The target was a DUF3168 domain-containing protein with the sequence: MVDPNVLADLLLAKLRSLPDIGARVYDGLVPERVPEAGGYIRPYIAFHAGLAADLPGERDLTGLVDVTVADWSPQTTVVGPDARICRIAAQQVTAALTNLPIGGGWLMPDPDAFRVTRPLPDTQATPARAYLPLQWRLITN

The starting design was an 80-residue minibinder with the sequence: SREELEEMFFEALKEIIKNFKKVKKEIEEEAESDDGDEEALEFLKEDYEERMEFIKDLIVYIYVRFGADDDRLLEILKEI

Predicted structure:
């Protein structure tokens, strides 16, 4: 498997290539103040690369031992000034990343991850904003 | 492969530059408007600066990570 750090850097570059929201993609640490207009934050992405986890090898009754399968599952948290704009921005990220070829495989929404299906409010932030975590899985052969 | 990864980074760089040029054109158009919105112009300038920083950082990254051909990176710099 490709080095997870290189995969993370490539996915980060891909996110930054997006037409609008690509100007506001933060690698793990969101600035204390994000860009805003008219009292509303501009949509942004908080990218959480994560490390690939090695899965234990599987054995079958014939005594064959599988090699460890590395599994990489990054997260993109899409943030908007309200739930509607957050949802629209999240759809754009989903369209860009679903089936994205990367690292000898492709990205898919993680079917096994707990899904947040609607934007959640962040009432502690000023200005207030809504966020939607999107979990991805690298699918390899 | 290393070559495939390098090409994927170059593809991303090309798309960032494409969006940067669109923003640059939008700045020119907003600056020419008699009813130009100063807040809209400042937003476009911020977007321009962020994308320029991403371009610069990614060019350095590709050069350091892959030792990419100086001529290819120089040609990209001319587009900016």
């Amino acid at each position: 498997m490709v080095d997870p750090n290189v995969l993370a850097d490539l996915l980060l570059a891909k996110l930054r290539s997006l037409p609008d929201i690509g100007a506001r993609v933060y690698d793990g640490l969101v600035p204390e103040r994000v860009p805003e207009a008219g009292g509303y934050i501009r949509p942004y992405i908080a990218f959480h690369a994560g490390l690939a986890a090695d899965l234990p090898g599987e054995r079958d009754l014939t005594g064959l031992v599988d090699v460890t399968v590395a599994d990489w599952s990054p997260q993109t948290t899409v943030v908007g000034p309200d739930a509607r704009i957050c949802r629209i921005a999240a759809q754009q990220v989903t369209a860009a990343l679903t089936n994205l070829p990367i690292g000898g495989g492709w990205l898919m929404p993680d079917p096994d991850a707990f899904r947040v299906t609607r934007p959640l409010p962040d009432t502690q932030a000023t200005p207030a904003r809504a966020y939607l975590p999107l979990q991805w899985r690298l699918i390899t052969n | 492969s290393r070559e495939e990864l390098e090409e994927m980074f170059f593809e991303a760089l090309k798309e960032i530059i494409k969006n940067f040029k669109k923003v640059k054109k939008e700045i020119e158009e907003e600056a020419e408007s008699d009813d130009g919105d100063e807040e809209a112009l400042e937003f476009l300038k911020e977007d321009y600066e962020e994308r320029m920083e991403f371009i610069k950082d990614l060019i350095v990254y590709i050069y350091v990570r892959f030792g990419a051909d100086d001529d290819r990176l120089l040609e990209i710099l001319k587009e900016i």

The site combined a helical face of the target, running from Val6 to Ser17, with the adjoining Leu18 to Ala23 segment and loop residues Gly38 and Arg42. From the binder's first helix, Met8, Phe9, Ala12 and Ile16 lay along the helical face, and Asn19 hydrogen-bonded to backbone at its end. The second helix reached from the target loop, through Glu39 and Phe43, to target Asp9, through Tyr61.

All structures and binding outcomes described here were computed, and none came from experiment. Each mutant was made from, and compared with, the baseline, meaning the best design up to that point. Changes always refer to binder residues.

The first mutant combined Phe9Ala with Glu50Pro and was predicted to be strongly deleterious. No reliable binding mode emerged. In the baseline, Phe9 had covered target Val6, Asp9 and Leu10, and Glu50 had rested against target Ala23. Alanine removes most of that nonpolar surface, and proline tends to disrupt a helix, so either change could have been responsible.

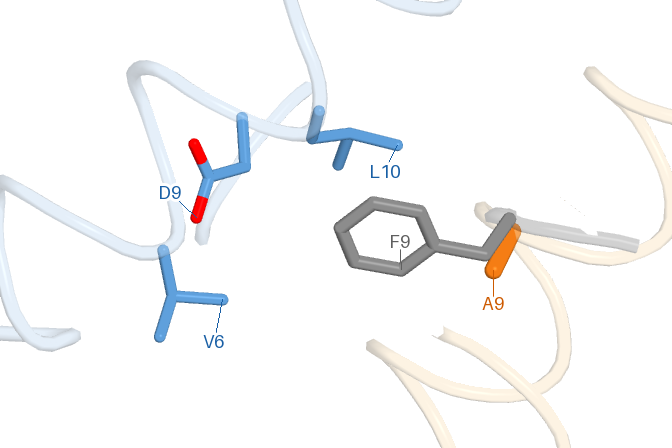
Phe9Ala laid onto the earlier pose beside target Val6, Asp9 and Leu10, with the old side chain gray, the new one orange and target residues blue. Dashes in these pictures mark polar contacts in a single prediction; a bond that most other predictions lack is treated as absent in the text.

Glu15Tyr together with Arg65Trp was also predicted to be strongly deleterious, and the binder could not be placed with confidence. Both original residues were peripheral, Glu15 only grazing target Ser17 and Arg65 grazing target Val6. These slight contacts did not explain the outcome, and the two exchanges of charge for aromatic bulk could not be separated.

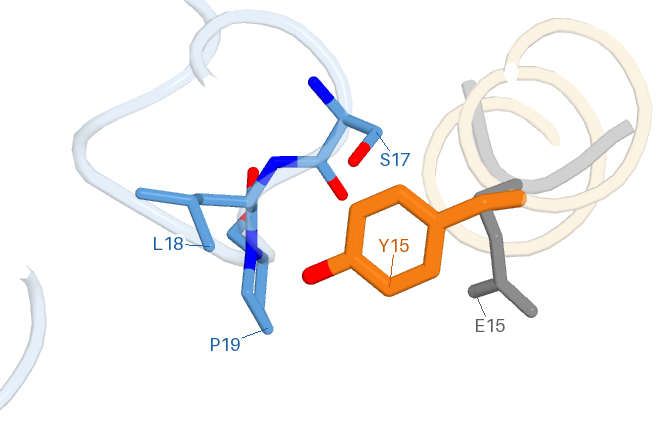
Glu15Tyr laid onto the earlier pose near target Ser17, Leu18 and Pro19.

Phe54Trp, in the second helix, was predicted to be deleterious. The indole kept the phenyl ring's contacts with target Arg16 and Ala23 and also reached Gly22. Elsewhere, binder Met8 gained contact with target Ile102, while binder Arg51 lost its hydrogen bond to the backbone of target Pro19. The larger ring may have disturbed the local fit despite touching more of the target.

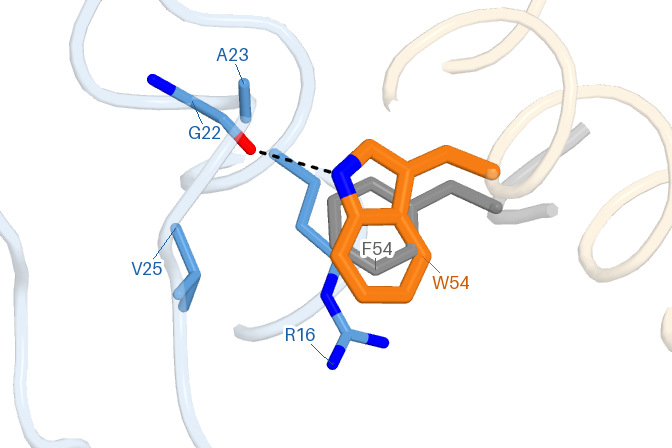
Phe54Trp with target Arg16, Gly22, Ala23 and Val25.

For Asn19Phe, the predicted effect was strongly deleterious, with no dependable model of the complex. Asn19 had hydrogen-bonded to the backbone of target Ser17 and Leu18. Backbone groups at the end of a helix often need an outside partner, and a phenyl ring cannot replace an amide in that role, which probably contributed to the loss.

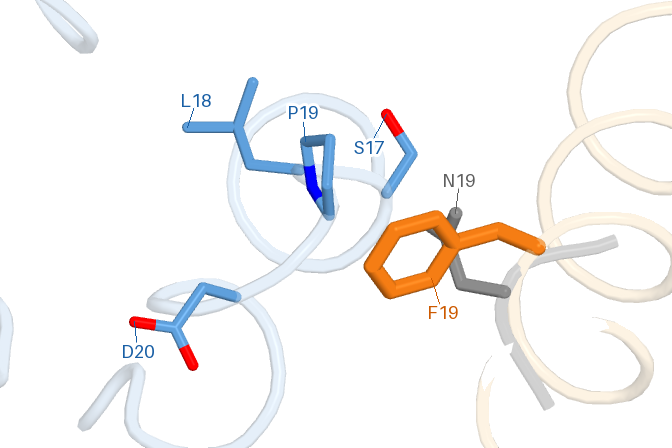
Asn19Phe laid onto the earlier pose beside target Ser17, Leu18, Pro19 and Asp20.

Ala12Ile was predicted to be strongly beneficial and became the baseline. The alanine methyl group in the first helix had reached only target Ala13, whereas isoleucine also met Leu10 and Lys14. The longer side chain probably filled vacant space between neighboring turns of the target helix, where leucine, alanine and the hydrocarbon stem of lysine offer a nonpolar surface.

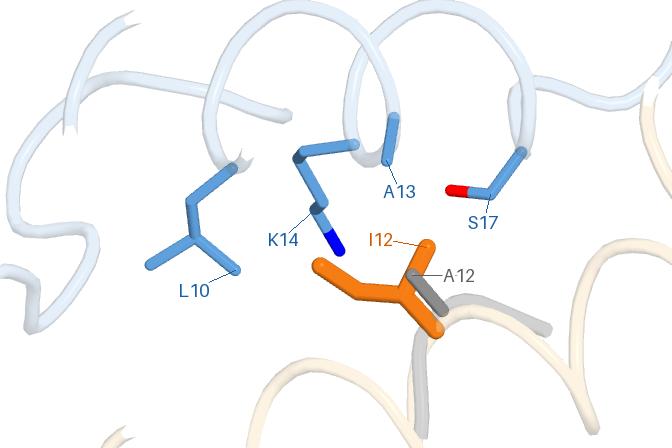
Ala12Ile with target Leu10, Ala13, Lys14 and Ser17.

Ile12Gly, at the same position, was predicted to be strongly deleterious and yielded no convincing complex. Glycine left no side chain to lie against target Leu10, Ala13 and Lys14. Its flexibility may also have weakened the binder's first helix.

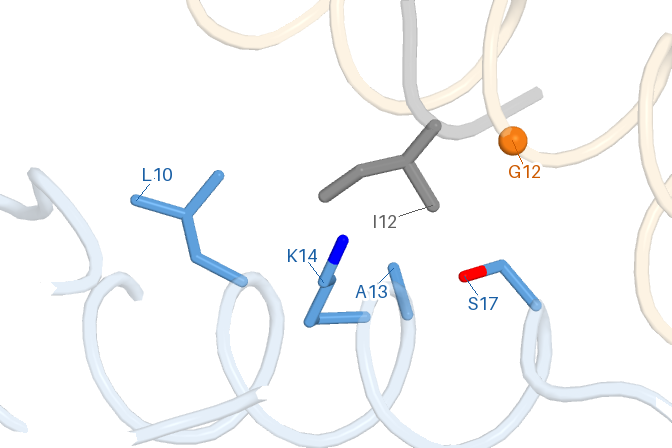
Ile12Gly with target Leu10, Ala13, Lys14 and Ser17.

The prediction for Ile12Gln was likewise strongly deleterious, again without a trustworthy pose. Glutamine is long enough to reach the surface that isoleucine had covered, but would bring a polar amide against target Leu10 and Ala13. This suggested that the position needed hydrophobic character as well as size.

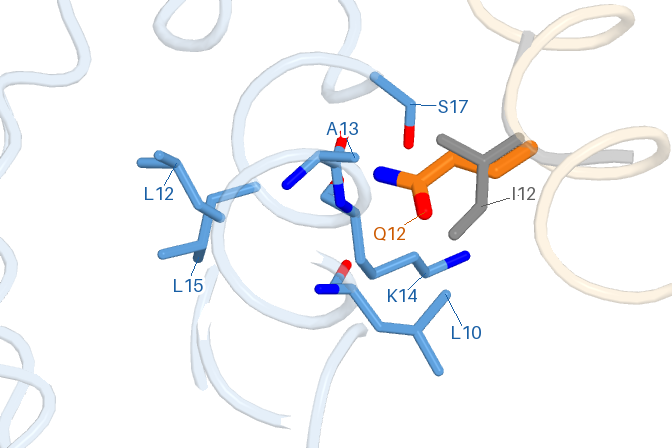
Ile12Gln laid onto the earlier pose near target Leu10, Ala13, Lys14 and Ser17.

Phe9Tyr was predicted to be strongly deleterious. The binder adopted a different pose, in which Tyr9 hydrogen-bonded to target Asp82 and lay against Asp82, Arg84 and Ile85, instead of Val6, Asp9 and Leu10. The added hydroxyl may have suited the original, largely nonpolar patch less well, although the contacts did not explain so large a rearrangement.

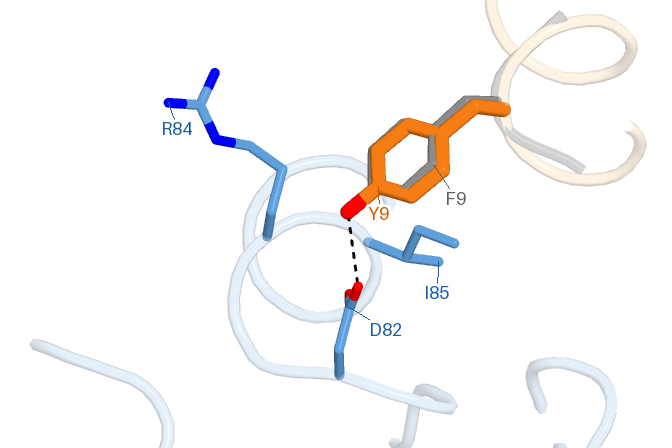
Phe9Tyr with target Asp82, Arg84 and Ile85, the old binder laid onto the new pose.

A strongly deleterious effect was predicted for Phe54Ser. Where the ring had spanned target Arg16 and Ala23, serine only brushed Arg16. Binder Glu15 also lost contact with target Ser17, and binder Arg51 lost its hydrogen bond to the backbone of target Pro19. The small, polar side chain probably left a gap beneath the second helix.

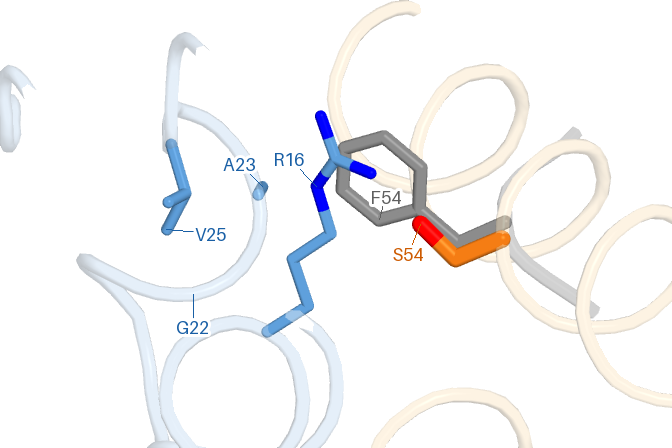
Phe54Ser with target Arg16, Gly22, Ala23 and Val25.

Phe54Asp was predicted to be deleterious. Aspartate stayed against target Arg16 but lost Ala23. Binder Phe43 gained a backbone hydrogen bond with target Arg42, binder Asp47 formed a salt bridge to that arginine, and binder Arg51 traded its bonds to the target backbone at Pro19 and Asp20 for one at Arg16. A negative charge near Arg16 might explain why the penalty was milder than with serine, although no salt bridge formed between them.

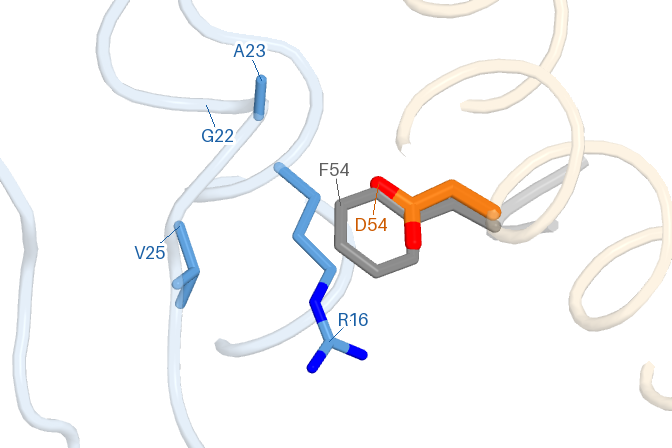
Phe54Asp with target Arg16, Gly22, Ala23 and Val25.

With Phe54Ala, the predicted outcome was strongly deleterious, and no well-defined binding mode remained. A methyl group, though nonpolar, was presumably too short to bridge target Arg16 and Ala23. Together, the changes at position 54 suggested that phenylalanine matched the available space better than smaller or larger residues.

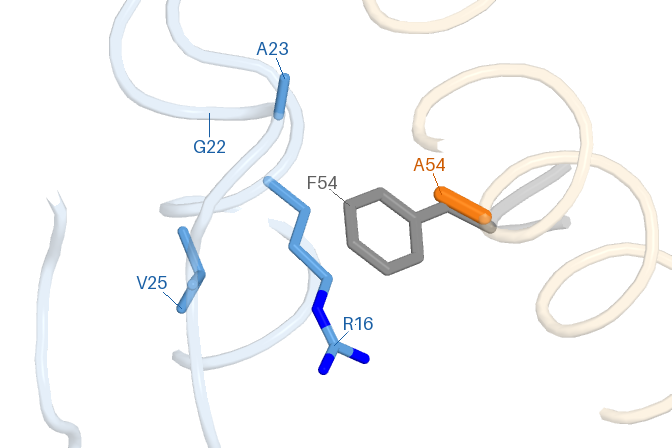
Phe54Ala with target Arg16, Gly22, Ala23 and Val25.

Glu15Pro was predicted to be strongly deleterious, leaving the binder's placement uncertain. In this baseline, Glu15 rested against target Ser17. Beyond losing that contact, proline cannot donate a helical backbone hydrogen bond, and it may have distorted the first helix between the interface residues Ile12 and Ile16.

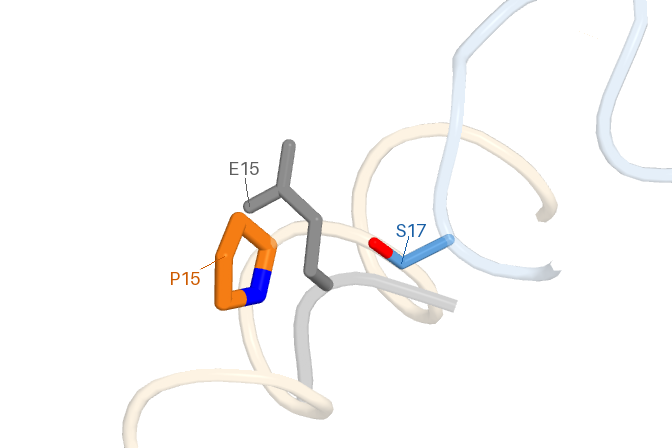
Glu15Pro laid onto the earlier pose beside target Ser17.

Met8Gln paired with Phe43Asn was predicted to be beneficial, and both changes entered the baseline. Gln8 kept methionine's contact with target Leu10 and added a hydrogen bond to the backbone of target Gly103. Asn43 stayed against target Arg42 and gained a backbone hydrogen bond with it. Binder Asp47 formed a salt bridge to Arg42, while binder Arg51 exchanged its bonds to the target backbone at Pro19 and Asp20 for one at Arg16. Amides plausibly suited these positions beside polar loops, but neither change could be credited alone. The shifts around Arg42 and Arg51 had also appeared with Phe54Asp, so they did not by themselves ensure a gain.

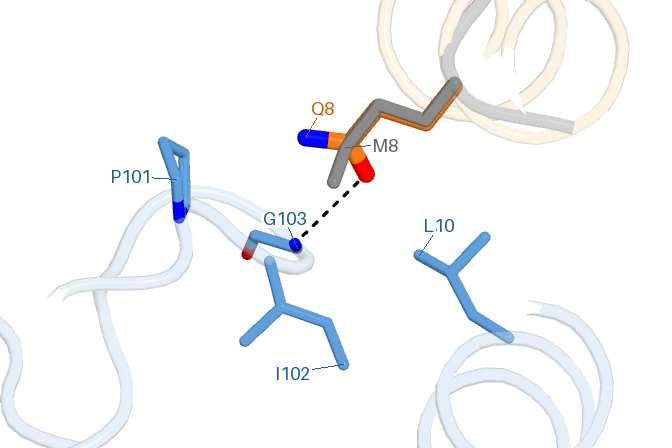
Met8Gln with target Leu10, Pro101, Ile102 and Gly103.

Ile16Met was predicted to be beneficial and was carried forward. Methionine retained isoleucine's contacts with target Arg16 and Ser17 and extended to Ala13, probably because its flexible, unbranched chain could follow the target helix more closely. Binder Asn19 also gained contact with target Pro19, and binder Arg51 moved a hydrogen bond from the target backbone at Arg16 back to Asp20.

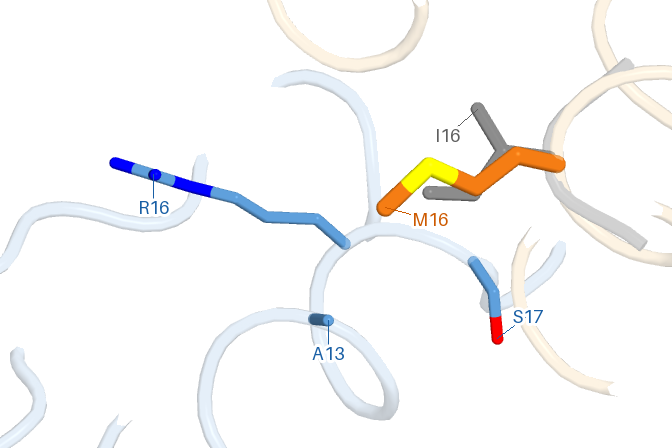
Ile16Met with target Ala13, Arg16 and Ser17.

Ile12Tyr was predicted to be neutral, so the baseline kept isoleucine. Tyrosine covered the same target residues, Leu10, Ala13 and Lys14. Binder Gln8 switched its hydrogen bond from the backbone of target Gly103 to that of Pro101, and binder Arg51 added one to the backbone of target Arg16. The ring apparently supplied the nonpolar surface that glutamine had lacked, with no benefit from its extra bulk.

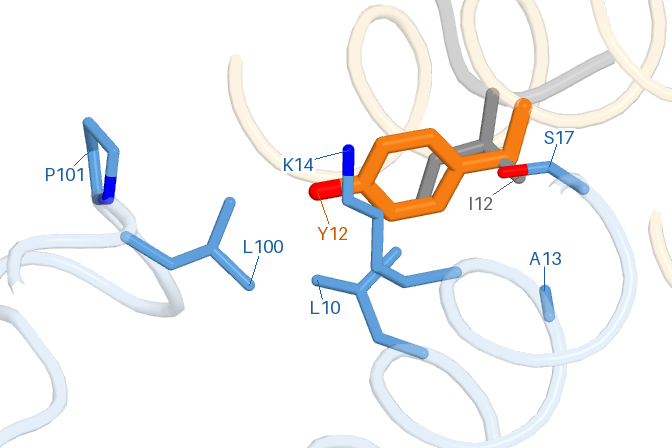
Ile12Tyr with target Leu10, Ala13, Lys14, Leu100 and Pro101.

A neutral effect was also predicted for Ile12Leu, which was not retained. Leucine preserved the contacts with target Leu10, Ala13 and Lys14. Binder Arg51 gained a bond to the backbone of target Arg16, while binder Leu58 lost contact with target Ala13. Sufficient hydrophobic volume seemed to matter more at position 12 than exact shape.

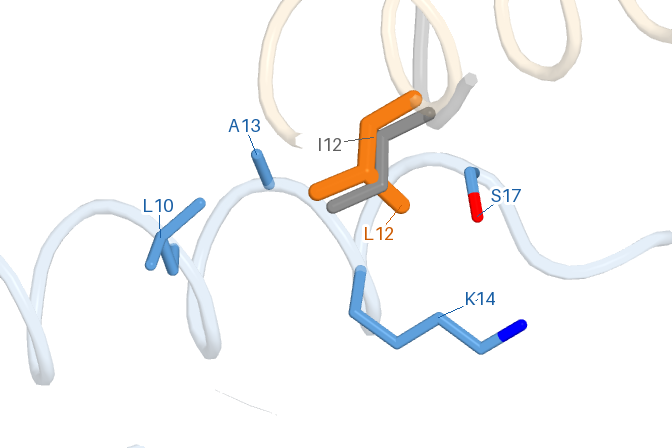
Ile12Leu with target Leu10, Ala13, Lys14 and Ser17.

Phe9Tyr, made this time in the baseline carrying Gln8, Ile12, Met16 and Asn43, was predicted to be deleterious. The ring now stayed on target Val6, Asp9 and Leu10, and the tyrosine added hydrogen bonds to the backbone of Val6 and Leu10. Those backbone groups were probably already paired within the target helix, so the new bonds may not have repaid the cost of removing water from the hydroxyl.

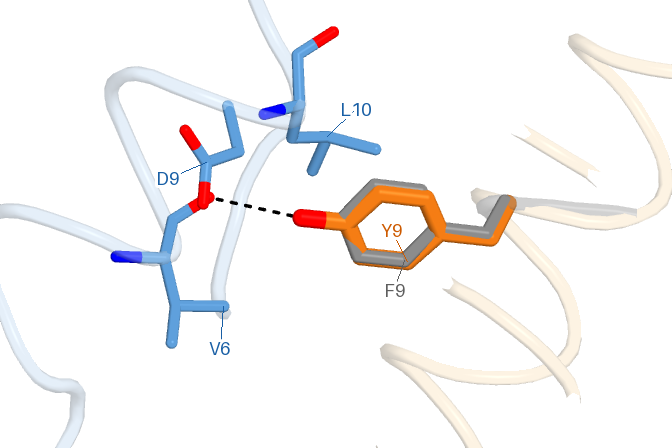
Phe9Tyr with target Val6, Asp9 and Leu10.

The combination of Glu15Phe and Asp47Glu was predicted to be deleterious. Phe15 kept the contact with target Ser17 and added Pro19. Glu47 preserved aspartate's contact with target Ala23 and its salt bridges to Arg24 and Arg42, but brought its negative charge close to target Asp20. Binder Asn43 also lost its backbone hydrogen bond with Arg42. Charge repulsion was a plausible cause, although neither change was tested alone.

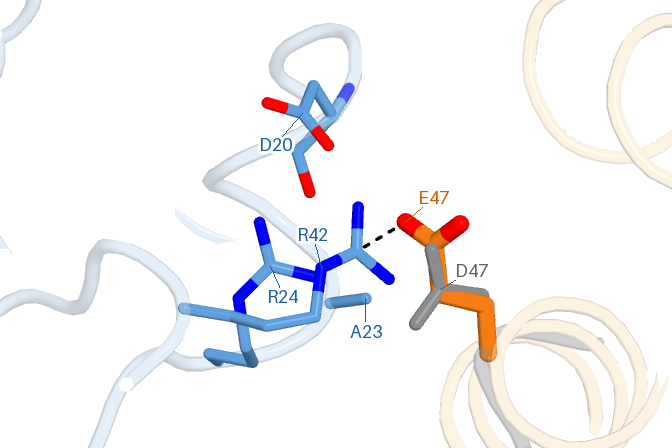
Asp47Glu with target Asp20, Ala23, Arg24 and Arg42.

The best design overall carried Met8Gln, Ala12Ile, Ile16Met and Phe43Asn. Together these changes were predicted to be strongly beneficial relative to the start, and the interface was modelled with confidence.

Its sequence was: SREELEEQFFEILKEMIKNFKKVKKEIEEEAESDDGDEEALENLKEDYEERMEFIKDLIVYIYVRFGADDDRLLEILKEI

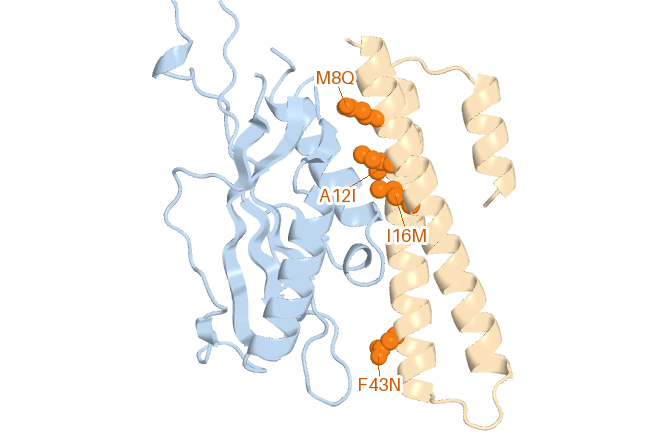
The whole final complex, with the target pale blue, the binder pale orange and side chains that differ from the start as orange spheres.

For this target, the predictions favored hydrophobic side chains along its helical face: phenylalanine at binder position 9 over target Val6 and Leu10, isoleucine at 12 between target Leu10, Ala13 and Lys14, methionine at 16 against target Ala13, Arg16 and Ser17, and phenylalanine at 54 across target Arg16 and Ala23. Position 12 gave the largest predicted gain and accepted leucine or tyrosine about equally well, whereas no replacement tried at 9 or 54 matched phenylalanine.

Around this core, the predictions favored polar groups facing the target's loops. Binder Asn19 bonded to exposed backbone, and Gln8 and Asn43 were favored as a pair. In the best model, binder Asp47 paired with target Arg24 and Arg42, binder Arg51 bonded to the target backbone at Leu18 and Asp20, and binder Tyr61 bonded to target Asp9, although none of these three was tested in isolation.

The predictions argued against alanine, glycine or glutamine at 12, tyrosine at 9, phenylalanine at 19, smaller residues or tryptophan at 54, and proline within the contacting helices. Evidence against aromatic residues at 15 and 65, or a longer acid at 47 near target Asp20, was weaker because it came only from paired changes.